# Mutations at the interface of a minibinder and a MerR-type protein

The target is an HTH merR-type domain-containing protein, and the sequence used may be a single domain of it.

Target sequence: MNKTPSQELLTIGEVSRRTGASVRSIRHYDEHGLLASVRACNGYRMFPDKAVTQVGQIQRMIATGFTIEDIRRFPDCMLLIEGARSCDQISDVQRQRLEAIDRQIADLERRRKRLVKTLSEGAIPPVE

Starting 64-residue minibinder: SNEMTSEEYYDLHHRLYQRLRAVEREGNDPALAVRLFYETNAAWDEGVRAARRKAERRRREGAQ

The target site includes the stretch from D30 to R39, the neighboring R45, P48 and K50, and a helical patch bearing R72, P75, D76, M78 and L79. The binder meets it with two helices.

All structures are computed rather than measured, as is every judgment that a mutation strengthens or weakens binding. Each design is made from and compared with the reference, the best design up to that point.

## 1. Y10W

For Y10W, the predicted effect on binding is unfavorable. In the starting design, Y10 on binder helix 1 rests against target P75 and M78. Tryptophan offers a larger aromatic face, but the variant cannot be placed reliably on the target, so no contacts explain the decline.

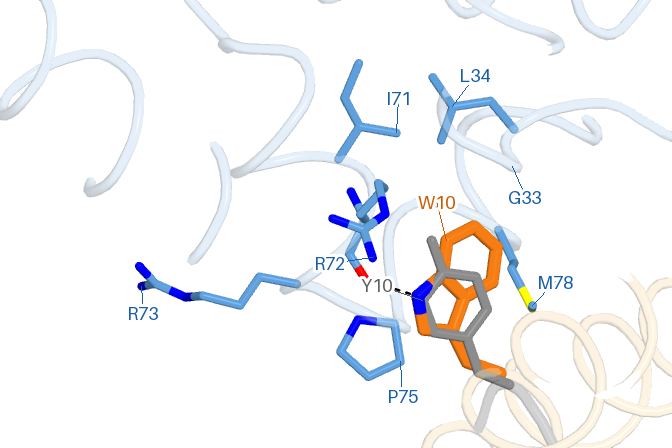
Y10W near target R72, P75 and M78, with the old side chain in gray, the new one in orange and target residues in blue. These views use one predicted model apiece and draw its polar contacts as dashes; the text goes by what most predictions agree on, which may be fewer bonds.

## 2. Y10L

Mutant Y10L shows diminished binding in the prediction. Leucine remains hydrophobic but lacks the flat ring that lies against target P75 and M78. Aromatic rings pair well with proline and methionine, which may account for the loss, although the variant's binding mode is uncertain.

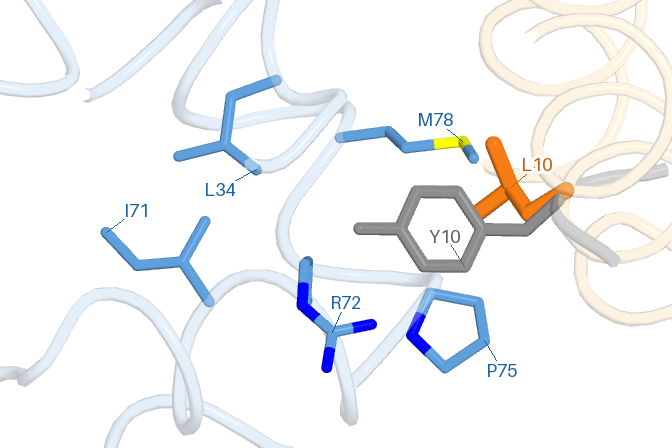
Y10L overlaid on the reference pose, near target L34, P75 and M78.

## 3. E24A/R58F

With E24A/R58F, the complex is expected to form less readily. Binder E24, on helix 1, forms a salt bridge with target R45 and a hydrogen bond to the backbone of target R39. Binder R58, on helix 2, pairs with target D88. Neither replacement can make these polar interactions, and no dependable arrangement emerges. Either mutation could be responsible.

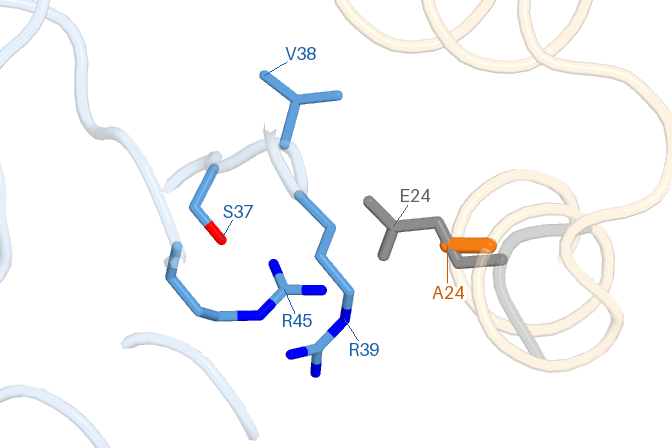
E24A overlaid on the reference pose, near target R39 and R45.

## 4. S6N/Y10S

In the S6N/Y10S variant, predicted recognition of the target is poorer than in the reference. Binder S6 only grazes target P75 and D76, whereas Y10 lies against target P75 and M78. Shrinking that ring to a small polar side chain is a plausible cause, but S6N is not tested separately and the new geometry is unresolved.

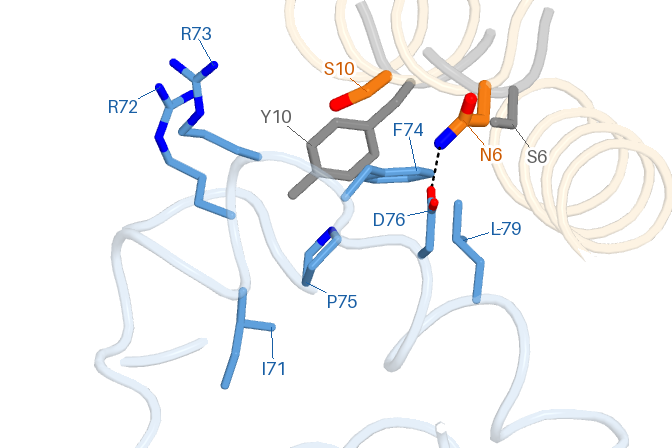
S6N and Y10S near target R72, P75 and D76.

## 5. Y10W/R52E

For Y10W/R52E, the computed verdict on binding is strongly favorable. Binder W10 contacts target P75 and L79, where tyrosine contacted P75 and M78. On helix 2, R52 lay against target L79, while E52 has no lasting partner. Binder N41 also gains packing and a backbone hydrogen bond with target K50.

Because Y10W alone is unfavorable, R52E makes the difference when tryptophan is present. Removing the arginine may free target L79 for the larger ring, though the effect of R52E alone is unknown. Both mutations are carried forward in the new reference.

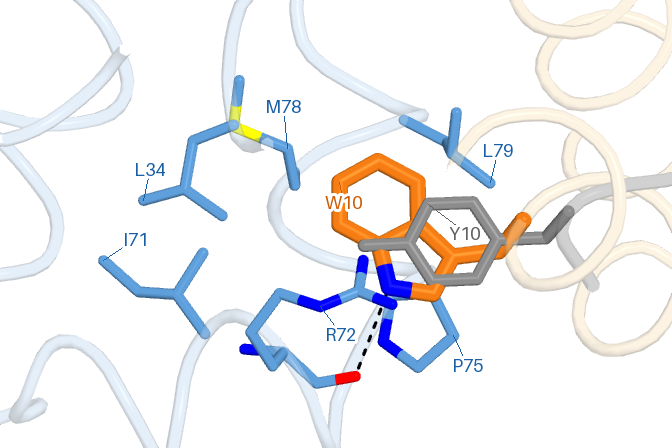
Y10W near target P75, M78 and L79.

## 6. D45N/R58Y

Mutant D45N/R58Y has sharply diminished predicted binding. D45, on binder helix 2, forms a salt bridge with target K50, while binder R58 has no persistent contact in this reference. Asparagine keeps the shape of aspartate but not its charge, so the lost ion pair is a likely cause. The variant has no reliable placement, and R58Y may also contribute.

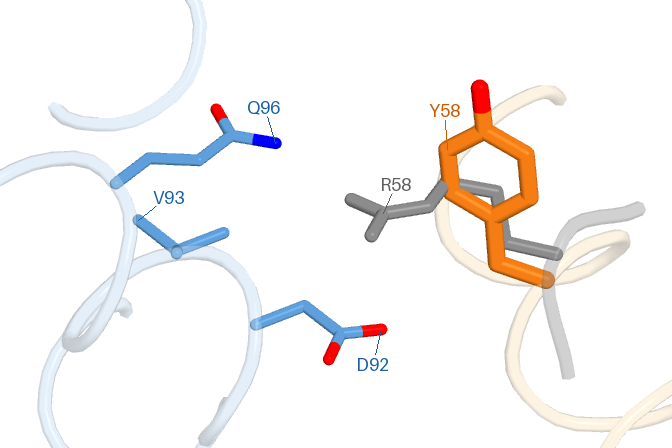
R58Y overlaid on the reference pose, near target D92, V93 and Q96.

## 7. N41I/A51F

With N41I/A51F, the complex is predicted to form far less readily. On binder helix 2, N41 sits against target P48 and K50, with a backbone hydrogen bond to the latter, and A51 just reaches target D76 and L79. Branched, nonpolar isoleucine may fit poorly beside the lysine, and phenylalanine may crowd the helical patch. The modelled complex is too uncertain to distinguish these explanations.

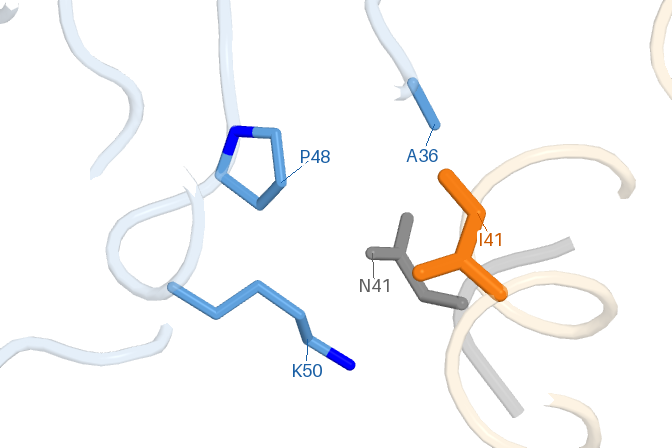
N41I overlaid on the reference pose, near target A36, P48 and K50.

## 8. E24T/A51S

In the E24T/A51S variant, modelled recognition is much poorer than in the reference. Threonine is uncharged and probably too short to replace the links from binder E24 to target R45 and the R39 backbone. Serine adds a hydroxyl near target D76 and L79. No clear binding mode is found, and the two effects cannot be separated.

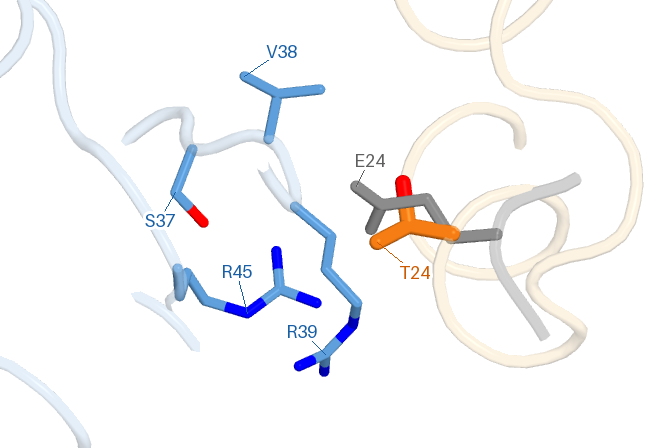
E24T overlaid on the reference pose, near target V38, R39 and R45.

## 9. H14Y/R59Y

For H14Y/R59Y, the predicted effect on binding is favorable. On binder helix 1, Y14 keeps the histidine's packing against target R72 but loses its hydrogen bond. On helix 2, Y59 gives up the arginine's contact with target R85.

These local losses do not explain the improvement, which may come from new hydrogen bonds elsewhere: binder Y17 to the target G33 backbone, binder R21 to the target D30 backbone, and binder N41 to target K50. Neither mutation can be credited alone, and both enter the reference.

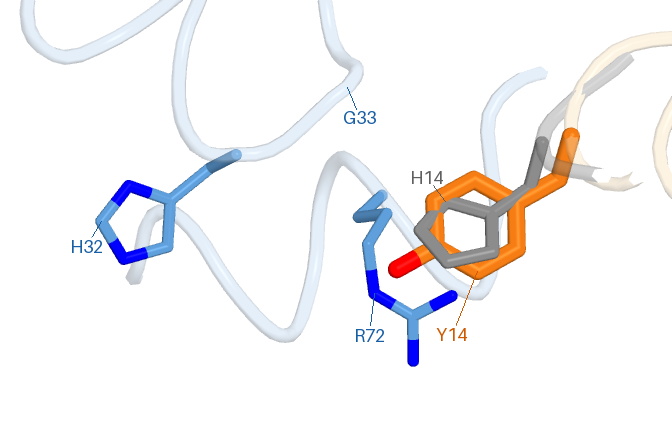
H14Y near target H32, G33 and R72.

## 10. F37L

Mutant F37L shows greatly diminished computed binding. F37, on binder helix 2, spans target L9, A36, S37, V38 and P48. Leucine retains most of these neighbors but no longer reaches L9, suggesting that this largely nonpolar surface needs the full ring. Elsewhere, the hydrogen bonds from binder E7 to target Q89 and binder R21 to target D30 disappear. New packing, including binder W44 against target Q54, apparently does not compensate.

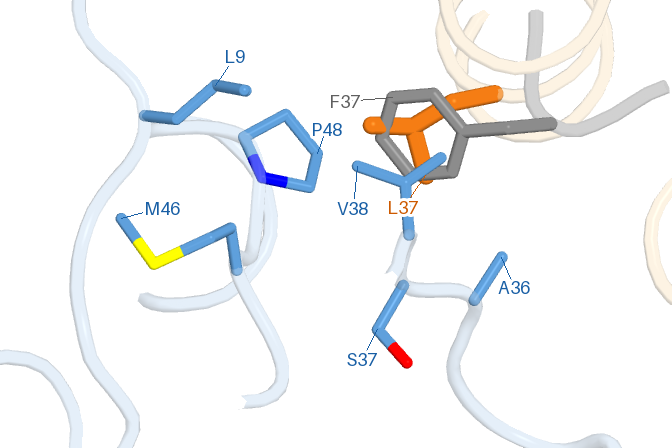
F37L among target L9, A36, S37, V38 and P48.

## 11. K54D

With K54D, the complex is expected to form less readily. K54, on binder helix 2, forms a salt bridge with target D76, whereas D54 makes no consistent contact. Reversing the charge probably costs an attraction to this acidic region. Binder E7 also loses its hydrogen bond to target Q89, and the design falls behind despite added packing by binder Y38 and W44.

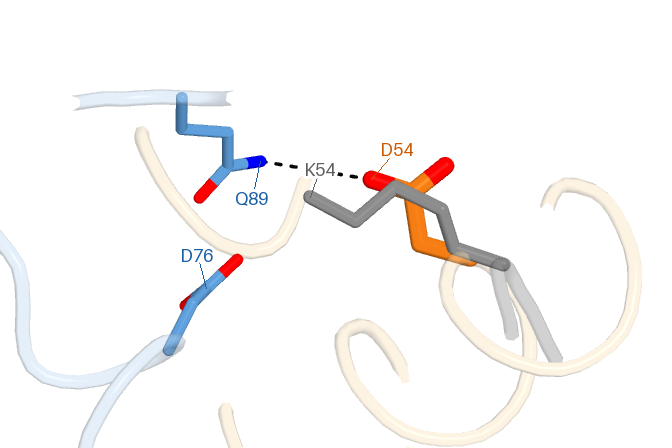
K54D near target D76 and Q89.

## 12. Y14D/E24D

In the Y14D/E24D variant, predicted recognition is far poorer than in the reference. Y14D removes the ring that lies against target R72. E24D keeps the charge but shortens the side chain, which may prevent it from reaching both target R45 and the R39 backbone. Without a trustworthy model of the complex, either explanation remains possible.

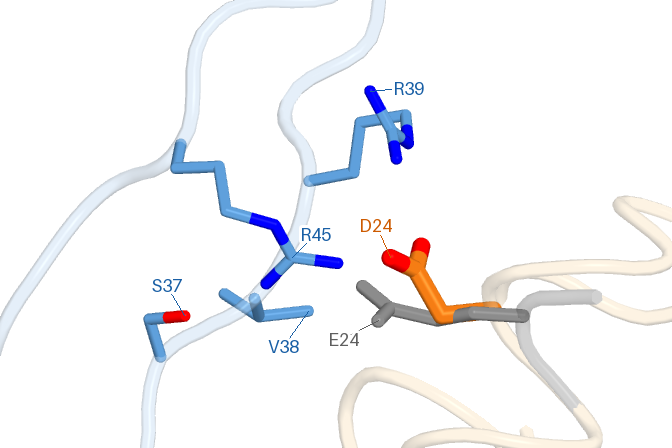
E24D overlaid on the reference pose, near target R39 and R45.

## 13. Y38H/K54F

For Y38H/K54F, the computed verdict on binding is strongly unfavorable. On binder helix 2, Y38 only brushes target L9, while K54 pairs with target D76. Neither replacement holds a contact, and the hydrogen bonds from binder N41 to target K50 and binder E7 to target Q89 are lost. As with K54D, the missing salt bridge probably matters, although Y38H may share the cost.

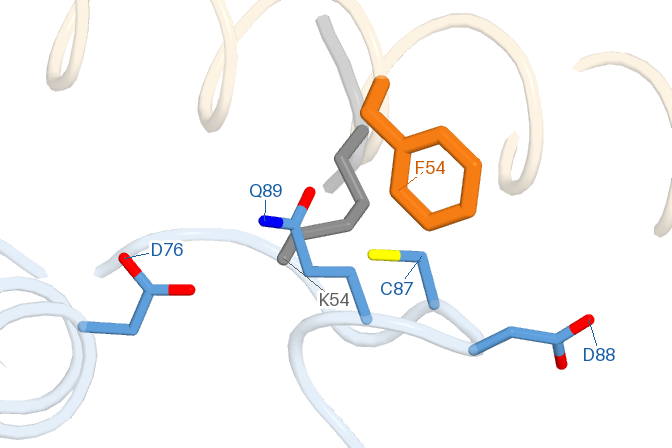
K54F near target D76, D88 and Q89.

## 14. W10Y

Mutant W10Y, which restores the starting residue, has diminished predicted binding. In this reference, binder W10 contacts target P75, D76 and L79 and hydrogen-bonds to D76. Tyrosine keeps only the packing against P75 and D76. The larger indole and its NH group appear useful here, yet tyrosine outperforms tryptophan in the first comparison, so the preference depends on the surrounding sequence.

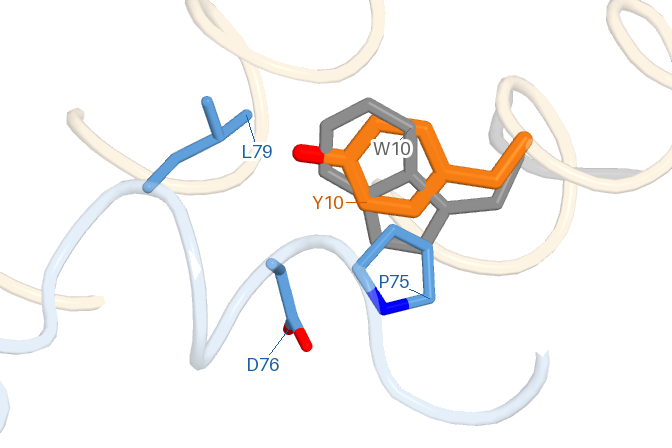
W10Y near target P75, D76 and L79.

## 15. H13Y

With H13Y, the complex is predicted to form more readily. H13, on binder helix 1, makes only marginal contact with target G33. Y13 hydrogen-bonds to that residue's backbone and rests against target A36, while binder N41 gains a hydrogen bond to the A36 backbone. Tyrosine's longer reach seems to suit this loop, outweighing lost contacts from binder E7 to target Q89 and binder W44 to target K50. The mutation is carried forward.

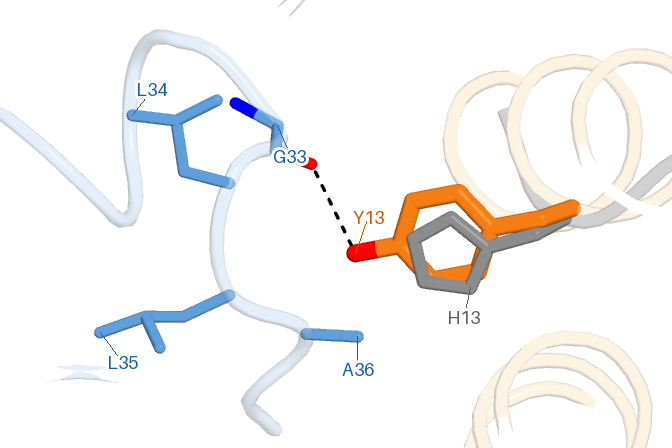
H13Y beside target G33, L34, L35 and A36.

## 16. E24P/E52K

In the E24P/E52K variant, modelled recognition is much poorer than in the reference. Proline removes the carboxylate that engages target R39 and R45 and may distort binder helix 1. Binder E52 has no stable contact, but lysine restores the positive charge removed in design 5. The variant's placement is uncertain, and both mutations could contribute.

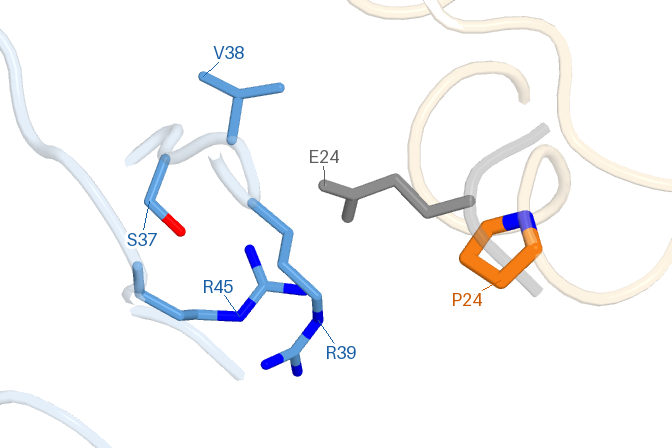
E24P overlaid on the reference pose, near target V38, R39 and R45.

## Final design and target preferences

Design 15 is the best overall, carrying Y10W/H13Y/H14Y/R52E/R59Y. Its predicted binding is far better than that of the starting design, and its interface is modelled with confidence.

Final sequence: SNEMTSEEYWDLYYRLYQRLRAVEREGNDPALAVRLFYETNAAWDEGVRAAERKAERRYREGAQ

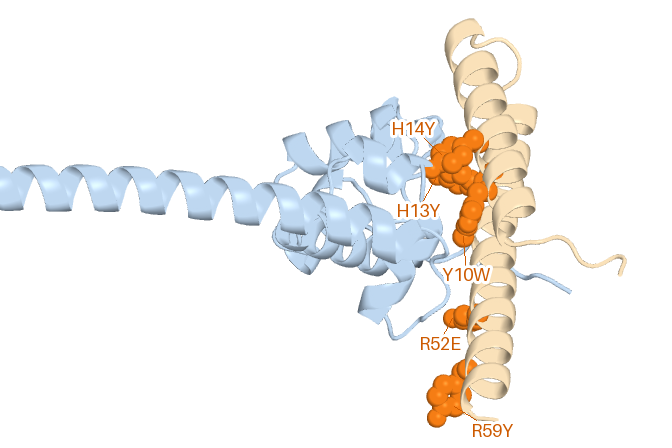
The final complex, with the target in pale blue, the binder in pale orange and side chains that differ from the start as orange spheres.

On binder helix 1, the predictions favor aromatic side chains that also donate hydrogen bonds: W10 at target P75 and D76, and Y13 at the target G33 loop. W10 is favored only in designs that also carry E52. Binder Y14 fits against target R72, although its gain is not separated from that of Y59. Binder position 24 appears to need glutamate's charge and length for target R39 and R45, but it is only ever changed alongside another position.

On helix 2, the predictions favor a large hydrophobic ring at F37, a positive K54 opposite target D76 and, less certainly, polar N41 and acidic D45 beside target K50. Binder Y17 and R21 add polar contacts around target D30, and binder W44 and V48 cover target P75, M78 and L79, though none is tested by mutation.

The predictions argue against shrinking the aromatic residues at binder positions 10 and 37, removing the charges that pair with target R45, K50 and D76, and assuming that a mutation behaves alike in every sequence background.